Student: The target is a sigma-70 family RNA polymerase sigma factor from Actinomycetota: MQSRTIALRVPTMDTTSFDDFYRAHHADAVRWAVGLVGSRAVAEELAHDSLAAVGGRLATLDNPTGYLRRTVVNRARSWLRSHEREQRRARRASAGSPTSYSPETGEMLDALGVLPYKQRAAVTLRYWCDWTDEDIGDALECAPATVRVLLHRGIATLKKEITQ

The starting minibinder is: PSRLSRYAPPDSPYSEAAQYWYLKAEVLGVDVPLEALGAIARRAKRRADRGEGEPEEILREARRELRRLVDEYRRRQ

Predicted starting complex, target first:
Amino acid sequence: MQSRTIALRVPTMDTTSFDDFYRAHHADAVRWAVGLVGSRAVAEELAHDSLAAVGGRLATLDNPTGYLRRTVVNRARSWLRSHEREQRRARRASAGSPTSYSPETGEMLDALGVLPYKQRAAVTLRYWCDWTDEDIGDALECAPATVRVLLHRGIATLKKEITQ
Amino acid sequence: PSRLSRYAPPDSPYSEAAQYWYLKAEVLGVDVPLEALGAIARRAKRRADRGEGEPEEILREARRELRRLVDEYRRRQ
Repeated sequence: MQSRTIALRVPTMDTTSFDDFYRAHHADAVRWAVGLVGSRAVAEELAHDSLAAVGGRLATLDNPTGYLRRTVVNRARSWLRSHEREQRRARRASAGSPTSYSPETGEMLDALGVLPYKQRAAVTLRYWCDWTDEDIGDALECAPATVRVLLHRGIATLKKEITQ
Repeated sequence: PSRLSRYAPPDSPYSEAAQYWYLKAEVLGVDVPLEALGAIARRAKRRADRGEGEPEEILREARRELRRLVDEYRRRQ
């Protein structure tokens, strides 16, 4: 049984707890970020920064995994707002990069790019990242019912893009 | 609402392929059992882990199986 003492709240003395958290969640955080921003290089940086932010607060967080989810989503949104031109370039690069995704995955990510951010995030997180409506809602700061609306609208738009 | 990760943990390219076909089935309005999508991914991963073929070839076969499953259910509608 691991101690929950002050040692977990002293960063220089608790690298084992952070290392364990990082190893457990790094691959997931990268995959979430790739789905949201479409660039592997940007996603790896976002995931690392998000994990570091959680790591600095592990001793005080009731739900570190939930905090990580929210952090990744928020950092991805901020990056996209600040890098609209770079976002378009990143989507094109990802579509043509075999090392980032399979051809099927690249095609789907291109289609997701037509969606407003909250719809894109909801669809990505549900179907690519397999998040629940509750986890998505927590990260997007909306009710699970609102998540279901975002998903329905996003899927309907994607259906029009594919069938036309 | 079932979760695909229950049947195919999201830690391999085979599970990624299943996730793609899950989304595509949803977009096409095709009800495909998530257990069936997951089973294809799990079998492919097991074959790759045991060295029962080239990983890239196993992945291509899994993609064809996933497509056929979705196509089959699409025809039922």

Tutor: Every structure and every change in binding discussed here is predicted, not measured.

Student: Were the binder to carry R3P and Y22M, how would it fare against the starting design?

Tutor: Likely worse. In the binder's opening loop, R3 forms a salt bridge with target D130 and hydrogen-bonds to its backbone, whereas proline only rests against it. On the first helix, M22 touches target Y127 as Y22 did. The lost polar contacts or the lost aromatic ring could be responsible. The starting design remains the parent.

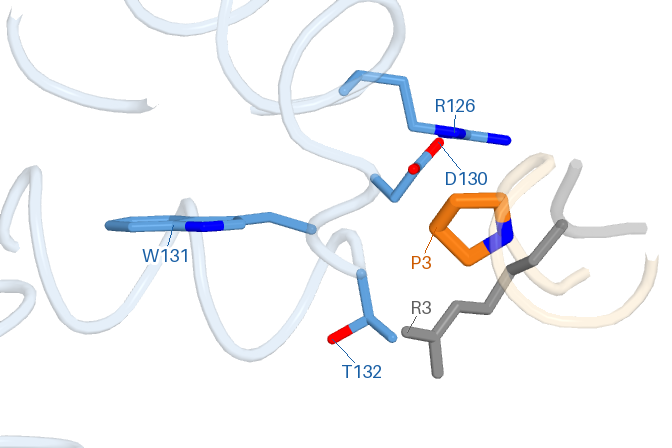
R3P near target R126, D130, W131 and T132, with the old side chain gray, the new one orange and target residues blue. The close-ups each come from a single predicted structure, whose polar contacts are dashed; the text goes by what most predictions agree on, which may be fewer bonds.

Student: How does the E16T and L23R mutant compare with the parent?

Tutor: It fares far worse, with no reliable bound pose predicted. Both positions lie on the first helix: E16 leans on target W128, and L23 sits among target M108, V123 and Y127. Putting a charge into that hydrophobic patch is the likelier problem, though T16 may contribute.

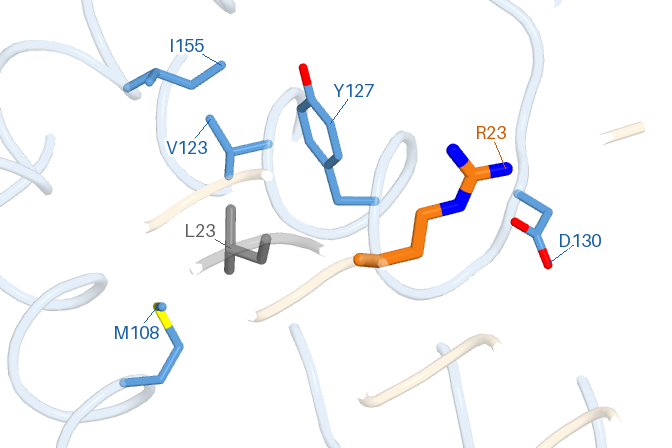
L23R with target M108, V123, Y127, D130 and I155.

Student: Do L23K and V27L push affinity up or down?

Tutor: Far down, the prediction says, and again the binder cannot be placed with confidence. V27, a helical turn beyond L23, normally nestles against target L158, K159 and I162. Leucine might crowd that spot, but the feature shared with the previous mutant is a positive charge at 23.

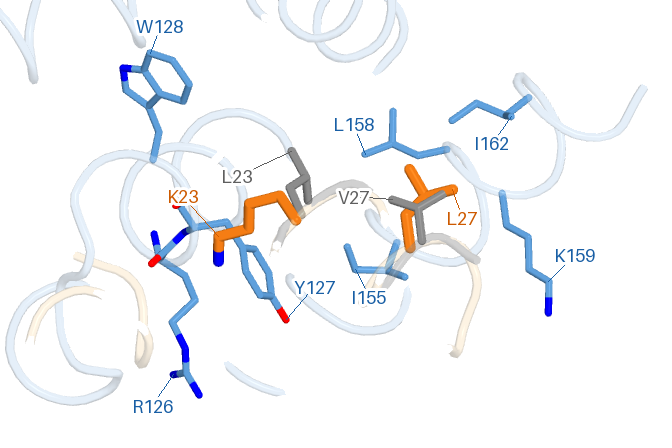
V27L and L23K laid onto the parent's pose, with target R126, Y127, W128, I155, L158, K159 and I162.

Student: Is the mutant with Q19H and Y22W an improvement?

Tutor: Yes, a predicted improvement, and it becomes the parent. Q19, on the first helix, touched target W128 and hydrogen-bonded to its backbone; H19 bonds to the backbone of target Y127 instead. W22 keeps the contact with Y127 and offers a broader ring. Either mutation could supply the gain.

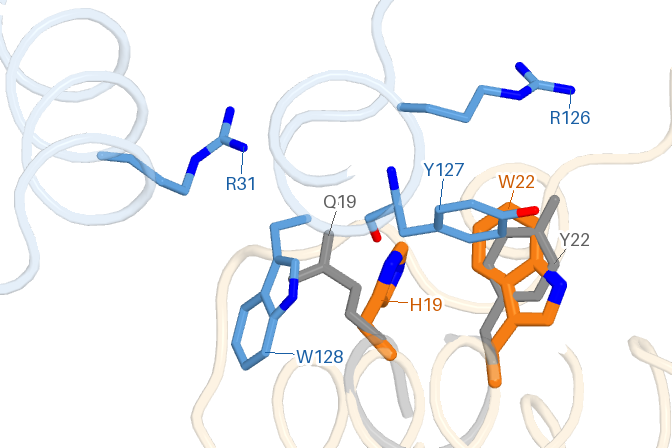
Q19H and Y22W with target R31, R126, Y127 and W128.

Student: How would the binder fare with Y20T?

Tutor: Likely on par, so the parent stays. Y20 lies against target E104 and M108. The smaller threonine keeps E104 and hydrogen-bonds to target T105, while binder K24 picks up M108. These exchanges may roughly cancel.

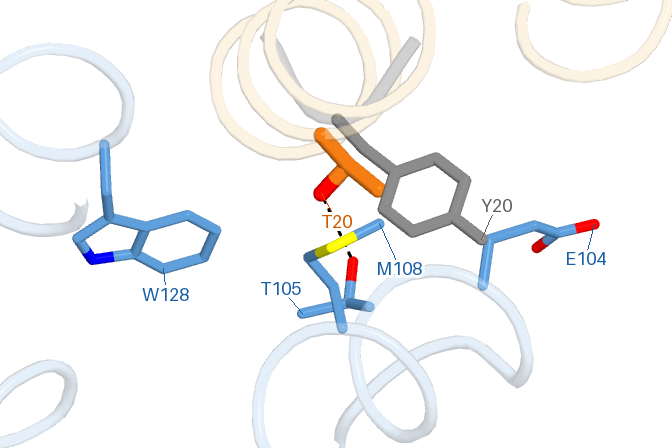
Y20T with target E104, T105, M108 and W128.

Student: How does L28D compare with the parent?

Tutor: About equally, by prediction, and it is not kept. The binder's L28 only grazes target K159, and the aspartate only grazes target T163. This part of the first helix seems peripheral enough to tolerate a charge.

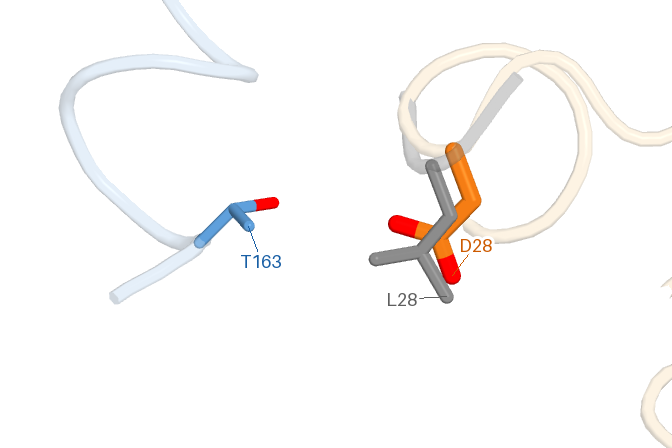
L28D beside target T163.

Student: Which way does V27D move affinity?

Tutor: Sharply down in the prediction, which yields no dependable pose. The parent's V27 sits against target L158 and K159. Despite that nearby lysine, the site seems to need a nonpolar group, probably because stripping water from a carboxylate is costly. So the same residue can be harmless at 28 and very damaging one position away.

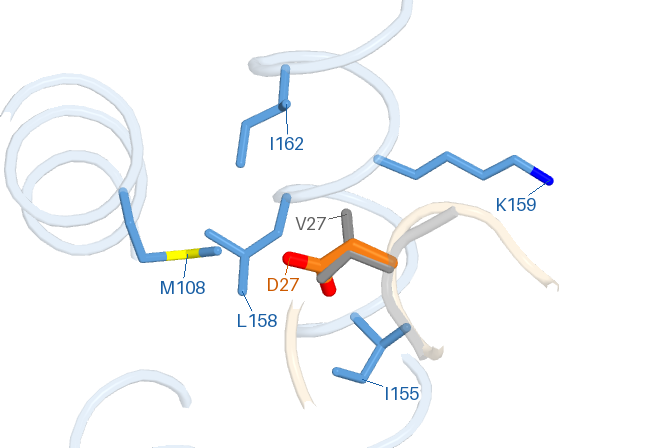
V27D laid onto the parent's pose, with target M108, I155, L158, K159 and I162.

Student: Does D11N improve on the parent?

Tutor: Yes, it is predicted to bind better and is carried forward. D11, in the opening loop, has no lasting target contact, whereas N11 hydrogen-bonds to target D28. Swapping an acid for an amide plausibly removes repulsion as well as supplying a donor. Elsewhere, binder L4 gains a backbone hydrogen bond to target D130, and L23 loses touch with target V123.

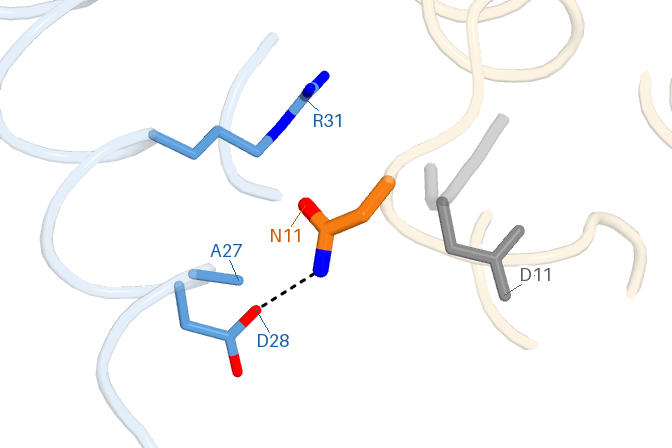
D11N with target A27, D28 and R31.

Student: Were it to carry H19Y and W22L, how would it fare?

Tutor: Likely worse than the parent. Y19 touches target R31, W128 and D130 but lacks histidine's bond to the Y127 backbone. L22 still meets Y127, with a smaller, nonaromatic surface. Hydrogen bonds from binder L4, E16 and Y20 also disappear, so the loss cannot be pinned on one mutation.

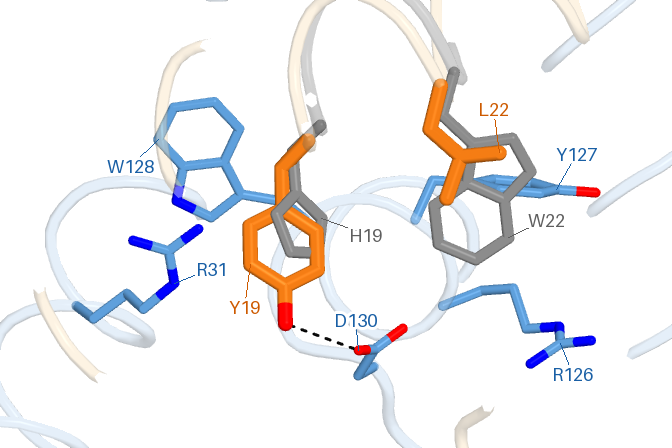
H19Y and W22L with target R31, R126, Y127, W128 and D130.

Student: How do E16D and Y20T together compare with the parent?

Tutor: They are predicted to fare better, giving a new parent. D16 keeps the salt bridge to target R31 and the contact with W128, giving up hydrogen bonds to S102 and T105 but touching Y101. T20 trades tyrosine's bond to target E107 for one to T105, and also meets E104 and M108. Binder L23 regains target V123. Shorter side chains may let the helix settle more snugly. Y20T alone was neutral on an earlier parent, which suggests that D16 or the combination matters.

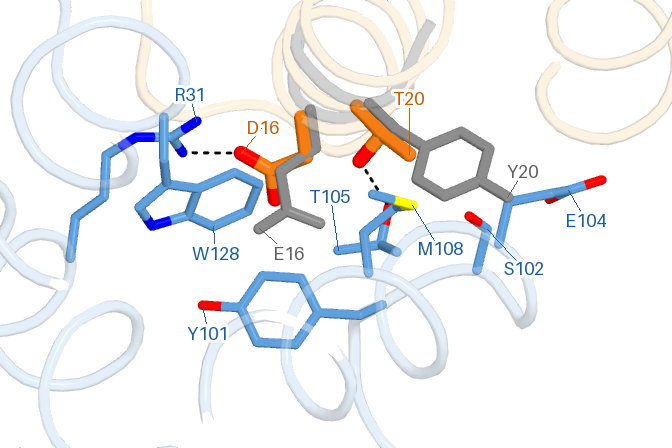
E16D and Y20T with target R31, Y101, S102, E104, T105, M108 and W128.

Student: Does R3S send affinity up or down?

Tutor: Neither, the prediction suggests, so R3 stays. Serine gives up the salt bridge to target D130 but still hydrogen-bonds to that residue. Binder R67 also loses its salt bridge to target E104. The charge at position 3 therefore looks dispensable, at least when a polar contact remains.

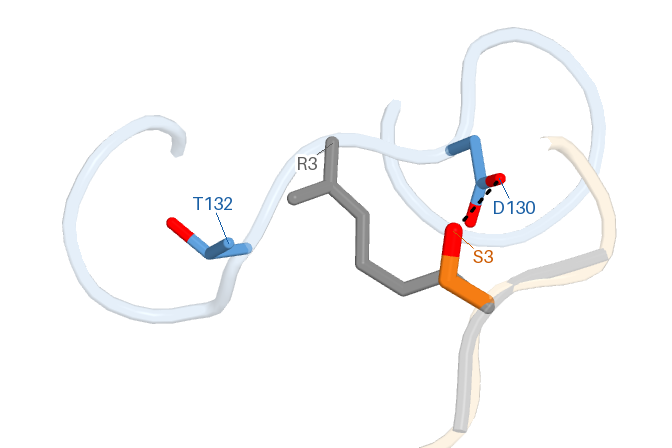
R3S with target D130 and T132.

Student: Is the D16E and R50D mutant an improvement?

Tutor: No, it is a predicted step backward. E16 retains target R31 and W128 but loses Y101, and binder T20, W22 and K24 each shed a contact. Position 50, on the second helix, has no persistent target contact either way. That points toward the longer acid at 16, although reversing a charge at 50 could affect the binder's own fold.

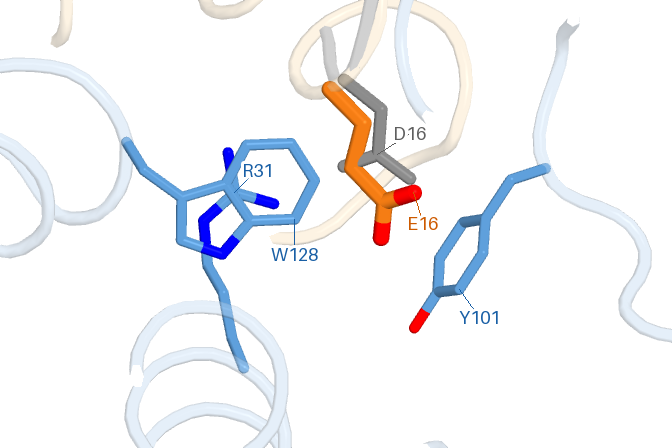
D16E with target R31, Y101 and W128.

Student: How would a binder carrying A17L fare?

Tutor: Likely on par, leaving the parent unchanged. A17, on the first helix, just brushes target T105, and leucine just brushes S102 and E104. A few neighboring contacts shift, but the added bulk apparently finds no pocket on this polar edge.

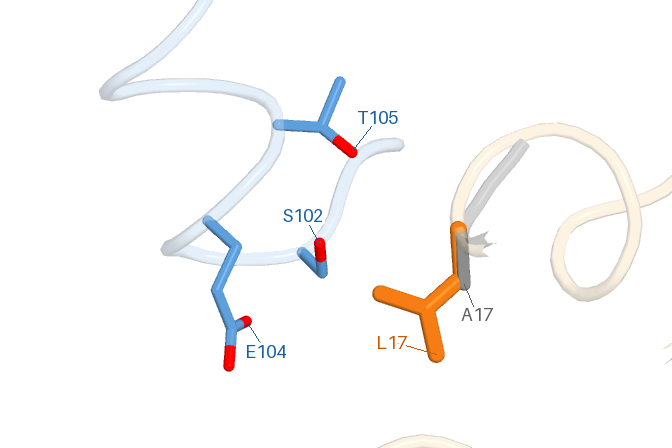
A17L with target S102, E104 and T105.

Student: Briefly, how do S5T and L23W compare with the parent?

Tutor: They are expected to fare worse. In the loop, T5 preserves serine's hydrogen bonds to target D130. W23 still meets target M108, V123 and Y127 but loses L158, and binder T20 loses M108. I infer that tryptophan fits this patch less well than leucine, though the mutations are not separated.

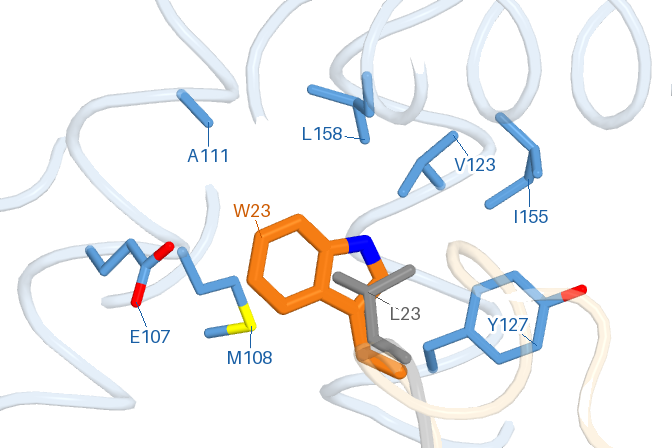
L23W with target E107, M108, A111, V123, Y127, I155 and L158.

Student: And R3P with D16E: affinity up or down?

Tutor: Well down; the predicted loss is large. P3 again forfeits the polar contacts with target D130, and E16 now scarcely reaches target R31 and W128. Binder H19 also swaps its bond to the Y127 backbone for one to R31. Weakening the loop and helix anchors together may explain the size of the drop.

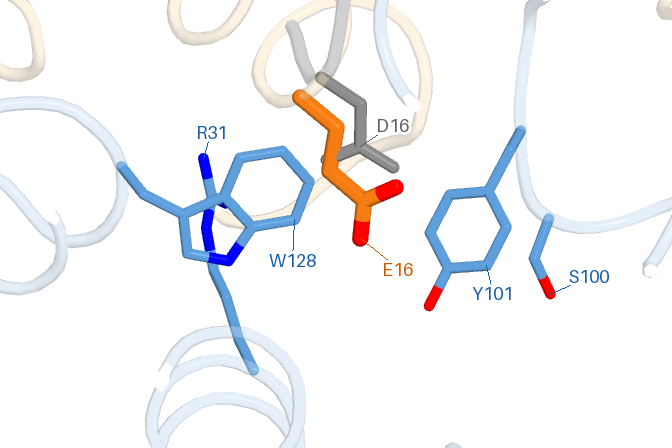
D16E with target R31, S100, Y101 and W128.

Student: Which design is best overall?

Tutor: The last parent, which carries D11N, E16D, Q19H, Y20T and Y22W. It has a confidently modelled interface and is predicted to bind far better than the start: PSRLSRYAPPNSPYSDAAHTWWLKAEVLGVDVPLEALGAIARRAKRRADRGEGEPEEILREARRELRRLVDEYRRRQ

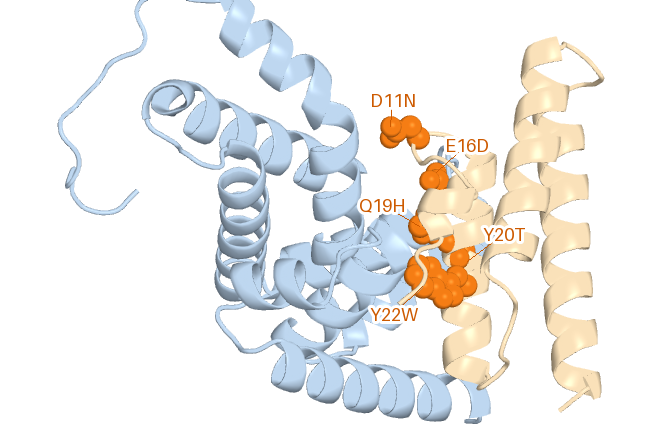
The final complex, with the target pale blue, the binder pale orange and side chains that differ from the start as orange spheres.

Student: What does this target want from a binder?

Tutor: The predictions favor a helix with moderately sized hydrophobic side chains at 23 and 27: leucine against target M108, V123, Y127 and L158, and valine against L158, K159 and I162. Around them, they favor histidine at 19 to bond with the target's Y127 backbone, tryptophan at 22 against Y127, aspartate at 16 for R31 and threonine at 20 for T105, though these gains came in pairs.

In the loop, they favor hydrogen bonds from positions 3 to 5 to target D130, and asparagine over aspartate at 11, near target A27 and D28. Binder E26 bonds to target Y127, and R63 and R67 pair with target E104, but none of these three was mutated. Positions 17 and 28 appear tolerant.

Above all, the predictions argue against charge at 23 or 27. With less certainty, they also disfavor tryptophan at 23, proline at 3 and a return to glutamate at 16.